Antibody mutations against a Rhodobacterales phasin

A helical surface that mixes small alanines, bulky hydrophobic side chains and charged groups poses a double problem: a binder must cover uneven nonpolar ground without burying charges unpaired. The phasin protein from Rhodobacterales presented such a surface to an antibody Fv. All structures and binding outcomes described here came from computational prediction, not from measurement.

Target sequence, possibly a single domain of the protein: MSDLELFTKAMHGAAELVDRYGEEFLPAFIAMEEQVRIAQQQSTAMSRALATAKEMAAKSRRSKSYQR

Starting Fv: VH: QVQLQESGPGLVKPSETLSLTCTVSGGSISSSTDAWGWIRQPPGKGLEWIGSIFPWGFTRYNPSLKSRVTISVDTSKNQFSLKMNSMTAADTAVYYCAREGDLKDKSTGKYVEMSFDYWGQGTLVTVSS VL: QSALTQPPSVSGAPGQRVAISCTGSSANIGAGKHVHWYQQLPRTAPKLLIYGGSNRHSGVPDRFSGSQSGTSASLVITGLQPEDEADYFCQSFDPSSNSWVFGTGTKVTVL

Computed backbone of the complex, before any changes:
Amino acid sequence: MSDLELFTKAMHGAAELVDRYGEEFLPAFIAMEEQVRIAQQQSTAMSRALATAKEMAAKSRRSKSYQR
Amino acid sequence: QVQLQESGPGLVKPSETLSLTCTVSGGSISSSTDAWGWIRQPPGKGLEWIGSIFPWGFTRYNPSLKSRVTISVDTSKNQFSLKMNSMTAADTAVYYCAREGDLKDKSTGKYVEMSFDYWGQGTLVTVSS
Amino acid sequence: QSALTQPPSVSGAPGQRVAISCTGSSANIGAGKHVHWYQQLPRTAPKLLIYGGSNRHSGVPDRFSGSQSGTSASLVITGLQPEDEADYFCQSFDPSSNSWVFGTGTKVTVL
């Protein structure tokens, strides 16, 4: 199970505890919400890095075409 | 049926750290709304809640013990643990692990405050030089 | 200040009724928090007896009943049996300290 899946389940559990028992569980929900945000950002990091590298290669190819 | 079993040393020297493990069987440490707790009872005295942990790592501690207590969970081993630093003779007690379960009021169908619905048999920890 | 107050002991003959009080405060029972009750037979672990003020846990005989009002709760045992000789503890949550609070405990003696 990925970190995103784990923290999403934890966030949902904390939300249910807030609904049942009130604000004593709100700090737990906020903490898990932040972990989900971090995990979501990390799950797209490879795609974003590869897109950046592709854009850099395209720029380099255009520069070389001006020399010939 | 869920069963809990405490394990660890029965004798701890003053100033040392107590380390106990609770092994859960007949069920799993997986529900995000169940908590798993430690309670102690000095010989001939009452019950004192030490703290509880949810499977996703959220902990709550007795404020009077919080500075020296750490509770952890290992869901892959179906276990949770207690560490208590700086033990003194006043910490001599039977230590219980228990499940803090969420039950519904039978007449309304709504959840009530969580309760310790299953307990281990307890393990005596003596602090002596 | 954090413990719930119970009488140290109560007694009754077989077949009789005994009642155990549990007195808290506005910080716990009086904040609308449910009271749970635990039975501890001699040299055994506690077991859940009554939860949510008045609900009997699985396997608990109907001669045990619980109620709560205001800042207090009560456990009543009717038809007292020799096997009911045990220690009884109430419990409530204190939201201001985010902690569970147990009662001082009551020893029930069957005469």

The prefixes H: and L: mark the binder's heavy and light chains, each numbered sequentially, and residues without a prefix belong to the target. Each variant was built on and compared with the reference, the best design up to that point. The first reference was the starting Fv, which could not be placed on the target with confidence.

Variant 1. L:F93R seemed, in the model, to enhance affinity. With phenylalanine at this CDR-L3 position there had been no dependable binding mode. The arginine lay against Tyr21 and Glu24 and formed a salt bridge with the latter. Its long stem and positive tip probably suited a spot where an aromatic ring adjoins an acid. This variant became the reference.

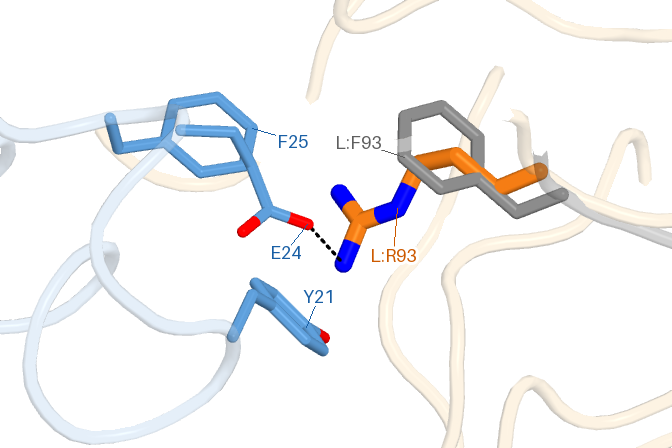
L:F93R near Tyr21, Glu24 and Phe25, with the old side chain in gray, the new one in orange and target residues in blue. Each close-up shows one of several predicted models, with close polar atoms joined by dashes; a bond that most other predictions lack is treated as absent in the text.

Variant 2. Under H:W56I/H:Y111R, the interface was predicted to become much weaker. In the reference, H:Trp56 of CDR-H2 covered Ala10, Ala14, Ala28 and Met32, while H:Tyr111 of CDR-H3 rested against Arg20. The variant had no reliable pose. Isoleucine offers less surface than tryptophan, and an arginine beside Arg20 could be repelled, but this pair alone could not show which mattered. Both mutations were dropped.

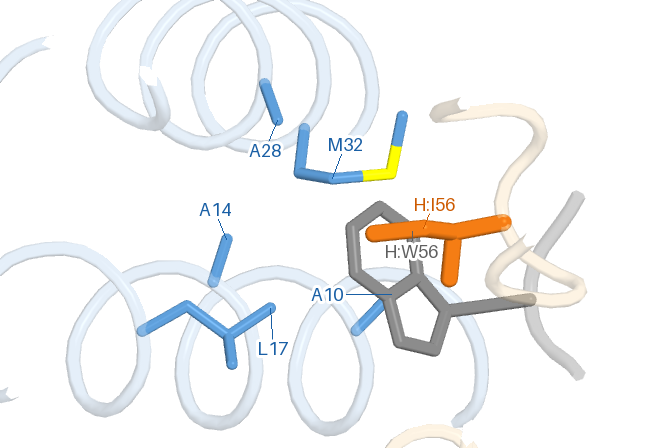
H:W56I with Ala10, Ala14, Leu17, Ala28 and Met32.

Variant 3. As a result of H:D102V, much of the predicted affinity was lost. H:Asp102 in CDR-H3 had formed a salt bridge with Arg20, and with valine the complex was no longer confidently modelled. Valine is similar in size but cannot pair with a charge, so the acid was probably an anchor. Aspartate stayed.

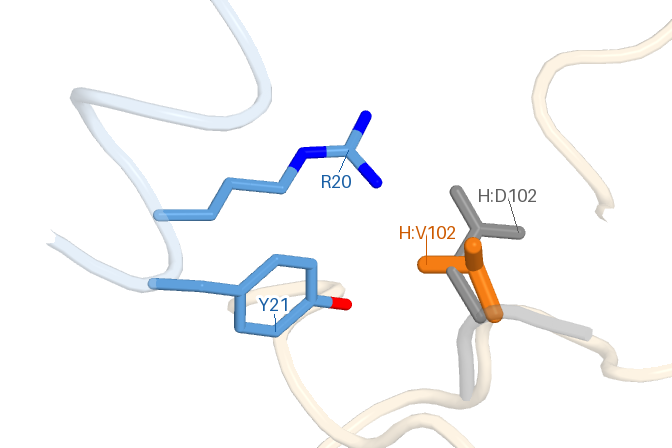
H:D102V, overlaid on the earlier design's pose, beside Arg20 and Tyr21.

Variant 4. The CDR-H2 mutation H:F58L weakened modelled binding to the target. Leucine touched Phe25 and Ala28, just as phenylalanine had. Nearby, H:Trp56 exchanged Ala28 for Leu17, and L:Asn98 lost a hydrogen bond to the backbone of Glu24. A flat ring may have supported this arrangement better than a branched aliphatic group, even with the same partners. The reference was unchanged.

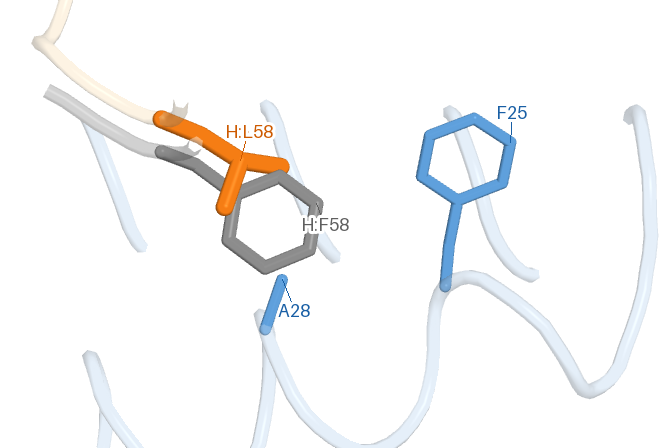
H:F58L next to Phe25 and Ala28.

Variant 5. L:R93Y seemed to diminish predicted affinity. The arginine had contacted Tyr21 and paired with Glu24, whereas tyrosine, like the original phenylalanine, left the binding mode uncertain. Both aromatic results suggested that this position needed the charge or reach of arginine, for which a phenolic hydroxyl was no substitute. Arginine was retained.

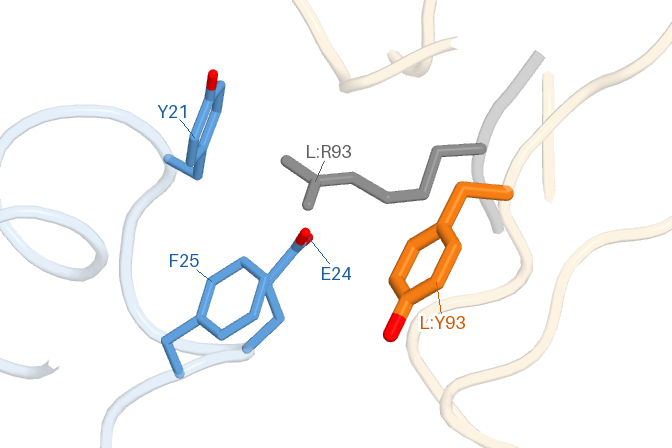
L:R93Y among Tyr21, Glu24 and Phe25.

Variant 6. Under H:R60N/L:K33N, the computed interface became far weaker. H:Arg60 in CDR-H2 had leaned on Phe25, and L:Lys33 in CDR-L1 had made another salt bridge to Glu24. With two shorter, neutral side chains, no convincing pose remained. Losing positive charge near an acidic patch was a plausible cause, though neither mutation was tested alone. Neither was kept.

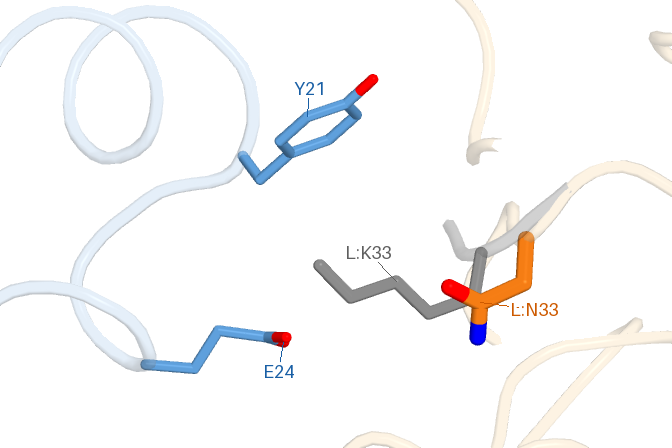
L:K33N in the vicinity of Tyr21 and Glu24.

Variant 7. As a result of H:L103N, predicted affinity was gained. Neither leucine nor asparagine at this CDR-H3 position made a persistent contact with the target. Elsewhere, H:Tyr111 gained a hydrogen bond to Arg20 and H:Trp56 reached Leu17. The backbone hydrogen bond from H:Val112 to Tyr21 disappeared, as did the L:Lys33 salt bridge and the packing of L:Asn98 on Glu24. Asparagine may have altered the loop's conformation, but these mixed changes did not clearly explain the gain. The variant became the new reference.

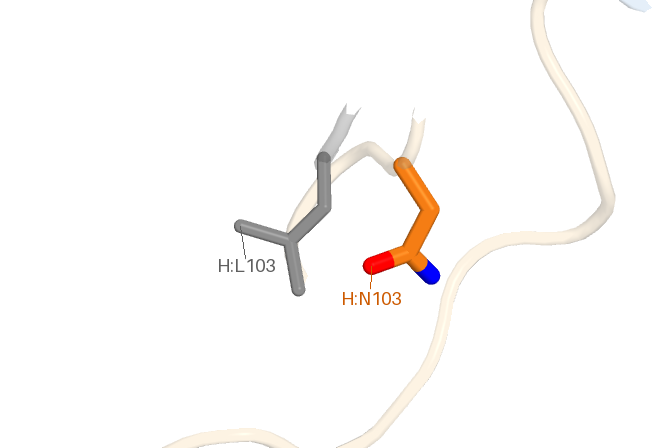
H:L103N, with no target residue near enough to be drawn.

Variant 8. In CDR-H1, H:T33Q weakened predicted binding. Threonine had nestled against Glu16, Leu17 and Arg20, while glutamine only grazed Gly13 and Glu16. The L:Lys33 salt bridge to Glu24 returned without making up the difference. A compact, branched side chain apparently fitted this part of the helix better than a long, flexible amide. Threonine remained in place.

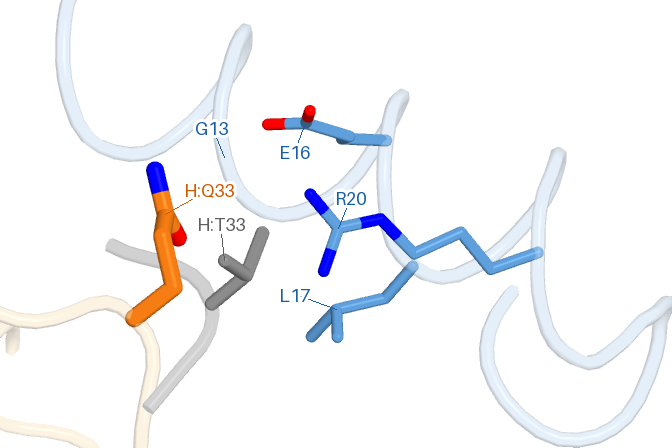
H:T33Q alongside Gly13, Glu16, Leu17 and Arg20.

Variant 9. H:M114F seemed to diminish modelled affinity sharply. Methionine in CDR-H3 had packed against Tyr21, and phenylalanine touched both Tyr21 and Leu17. H:Tyr111 also reached Tyr21, while H:Arg60 lost Phe25. The added contacts did not account for the decline. One possibility was that a rigid ring disturbed a fit to which flexible methionine could adapt. The mutation was set aside.

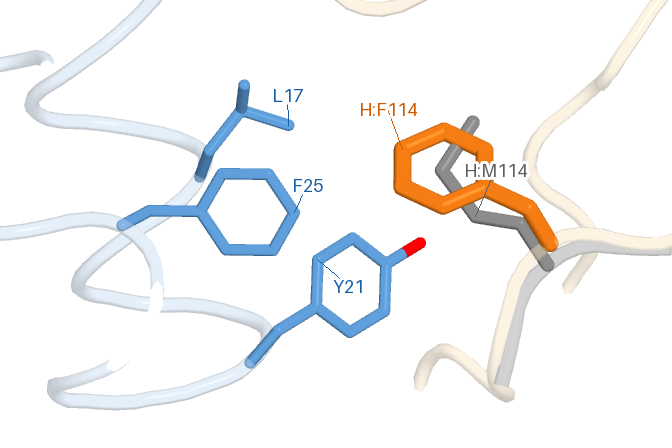
H:M114F with Leu17, Tyr21 and Phe25.

Variant 10. Under H:F58I, the interface was expected to become much weaker. Where phenylalanine had met Phe25 and Ala28, isoleucine met Ala28 and Met32. H:Tyr111 lost its hydrogen bond to Arg20 and gained contact with Tyr21, and L:Lys33 again paired with Glu24. Together with the leucine result, this suggested that hydrophobicity alone was insufficient at H:58 and that a broad aromatic face mattered. The reference stood.

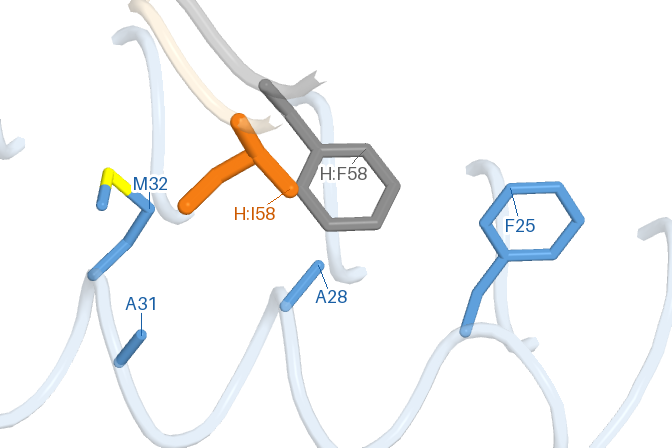
H:F58I near Phe25, Ala28, Ala31 and Met32.

Variant 11. As a result of H:T33S, a large share of computed affinity was lost. Serine kept the hydroxyl but only brushed Leu17 and Arg20, in place of threonine's packing on those residues and Glu16. The L:Lys33 salt bridge reappeared, again with no net benefit. Since serine and glutamine both lack threonine's branching methyl group, that group probably supplied the close fit. Serine was not adopted.

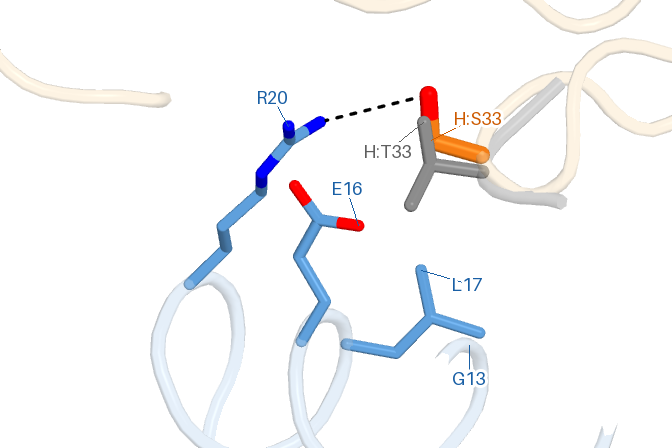
H:T33S facing Gly13, Glu16, Leu17 and Arg20.

Variant 12. The CDR-H2 mutation H:W56I, this time alone, left predicted binding about as it was. Isoleucine held Ala10 and Ala14 but gave up the tryptophan's contacts with Leu17, Ala28 and Met32. H:Arg60 gained a salt bridge to Glu24, which may have compensated. This tolerance pointed to H:Y111R, or the combination, as the problem in variant 2, although the reference had since acquired H:L103N. With no clear gain, tryptophan was kept.

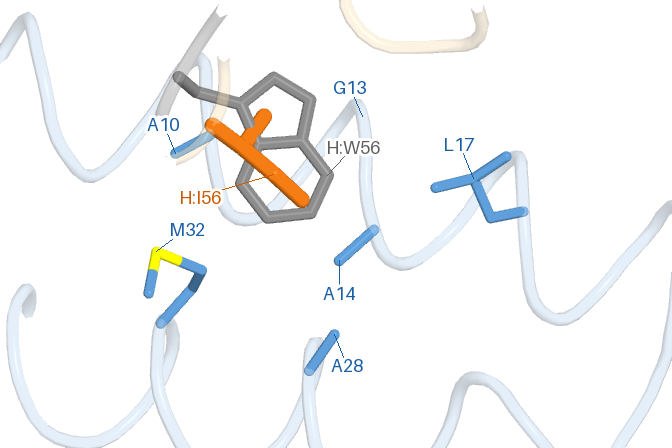
H:W56I beside Ala10, Gly13, Ala14, Leu17, Ala28 and Met32.

Variant 13. H:F58S/H:M114F seemed to reduce predicted affinity severely. The reference had H:Phe58 on Phe25 and Ala28 and H:Met114 on Tyr21, but the variant could not be positioned with any certainty. H:M114F had already been very costly alone, so the effect of serine could not be separated, although removing the ring was unlikely to have helped. Both were discarded.

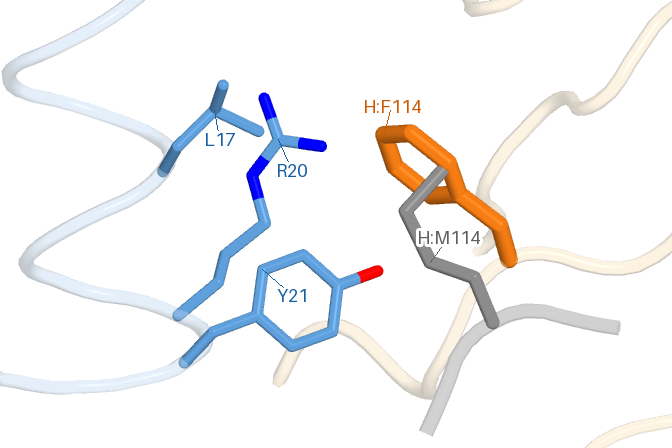
H:M114F next to Leu17, Arg20 and Tyr21.

Variant 14. Under H:F58W/L:N98S, the modelled interface became stronger. Tryptophan lay across Pro27, Ala28 and Ala31, whereas phenylalanine had contacted Phe25 and Ala28. In CDR-L3, serine formed a hydrogen bond to Glu24, which asparagine had only skimmed. A wide indole would suit the low surface made by proline and alanines, and a short hydroxyl would suit the glutamate, but the credit could not be divided. Both were carried into the new reference.

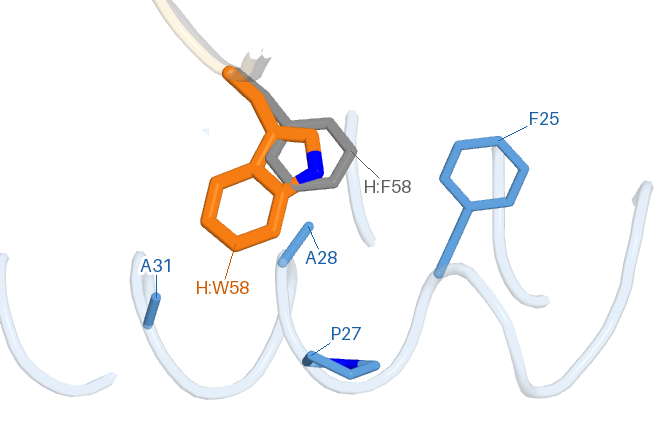
H:F58W with Phe25, Pro27, Ala28 and Ala31.

Variant 15. As a result of H:T33S, now on the updated reference, predicted affinity again fell steeply. Threonine had still packed on Glu16, Leu17 and Arg20, while serine kept only a faint contact with Arg20. The same result on two backgrounds strengthened the case for the methyl group. Threonine was retained.

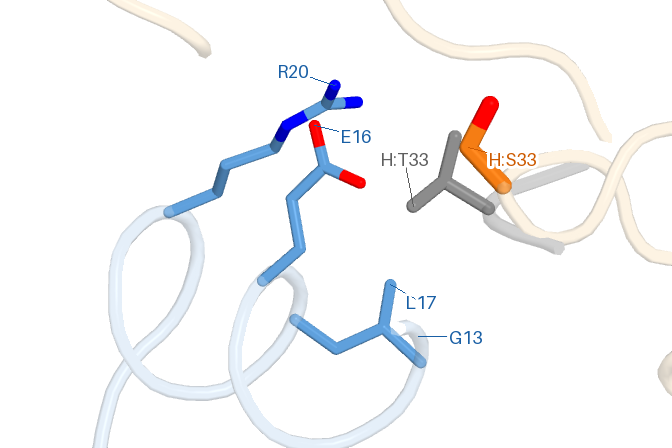
H:T33S near Gly13, Glu16, Leu17 and Arg20.

The best design overall was variant 14, which carried H:F58W/H:L103N/L:F93R/L:N98S. Its predicted binding was far better than that of the starting Fv, although the interface was modelled with only moderate confidence.

Final Fv: VH: QVQLQESGPGLVKPSETLSLTCTVSGGSISSSTDAWGWIRQPPGKGLEWIGSIFPWGWTRYNPSLKSRVTISVDTSKNQFSLKMNSMTAADTAVYYCAREGDNKDKSTGKYVEMSFDYWGQGTLVTVSS VL: QSALTQPPSVSGAPGQRVAISCTGSSANIGAGKHVHWYQQLPRTAPKLLIYGGSNRHSGVPDRFSGSQSGTSASLVITGLQPEDEADYFCQSRDPSSSSWVFGTGTKVTVL

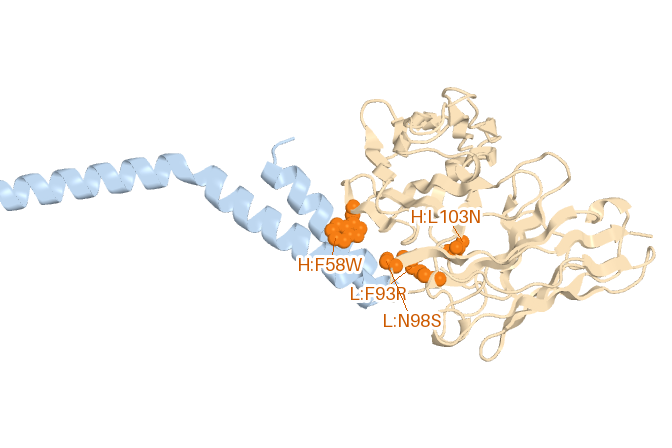
The whole final complex, with the target in pale blue, the binder in pale orange and side chains that differ from the start as orange spheres.

Taken together, the predictions favored a binder that paired with both Arg20 and Glu24 and covered the nonpolar surface around them. Arg20 called for an acid at H:102, with H:Tyr111 adding packing and a hydrogen bond. Glu24 called for arginine at L:93, joined in the best design by the hydroxyl of L:Ser98. Compact threonine was preferred at H:33, against Glu16, Leu17 and Arg20, and flexible methionine at H:114, against Tyr21. An aromatic ring was favored at H:58, near Ala28, while H:Phe54, which was never varied, covered Leu17 and Phe25. H:56 accepted either tryptophan or isoleucine over Ala10 and Ala14, and asparagine outperformed leucine at H:103 without steady target contact.

The predictions argued against removing the charge at H:102 or L:93, shortening or lengthening H:Thr33, placing branched aliphatic residues at H:58, or putting phenylalanine at H:114. Arginine at H:111 and the joint loss of H:Arg60 and L:Lys33 remained suspect on weaker evidence. Extra contacts were an unreliable guide, since several variants gained a salt bridge or new packing and were still predicted to bind less well.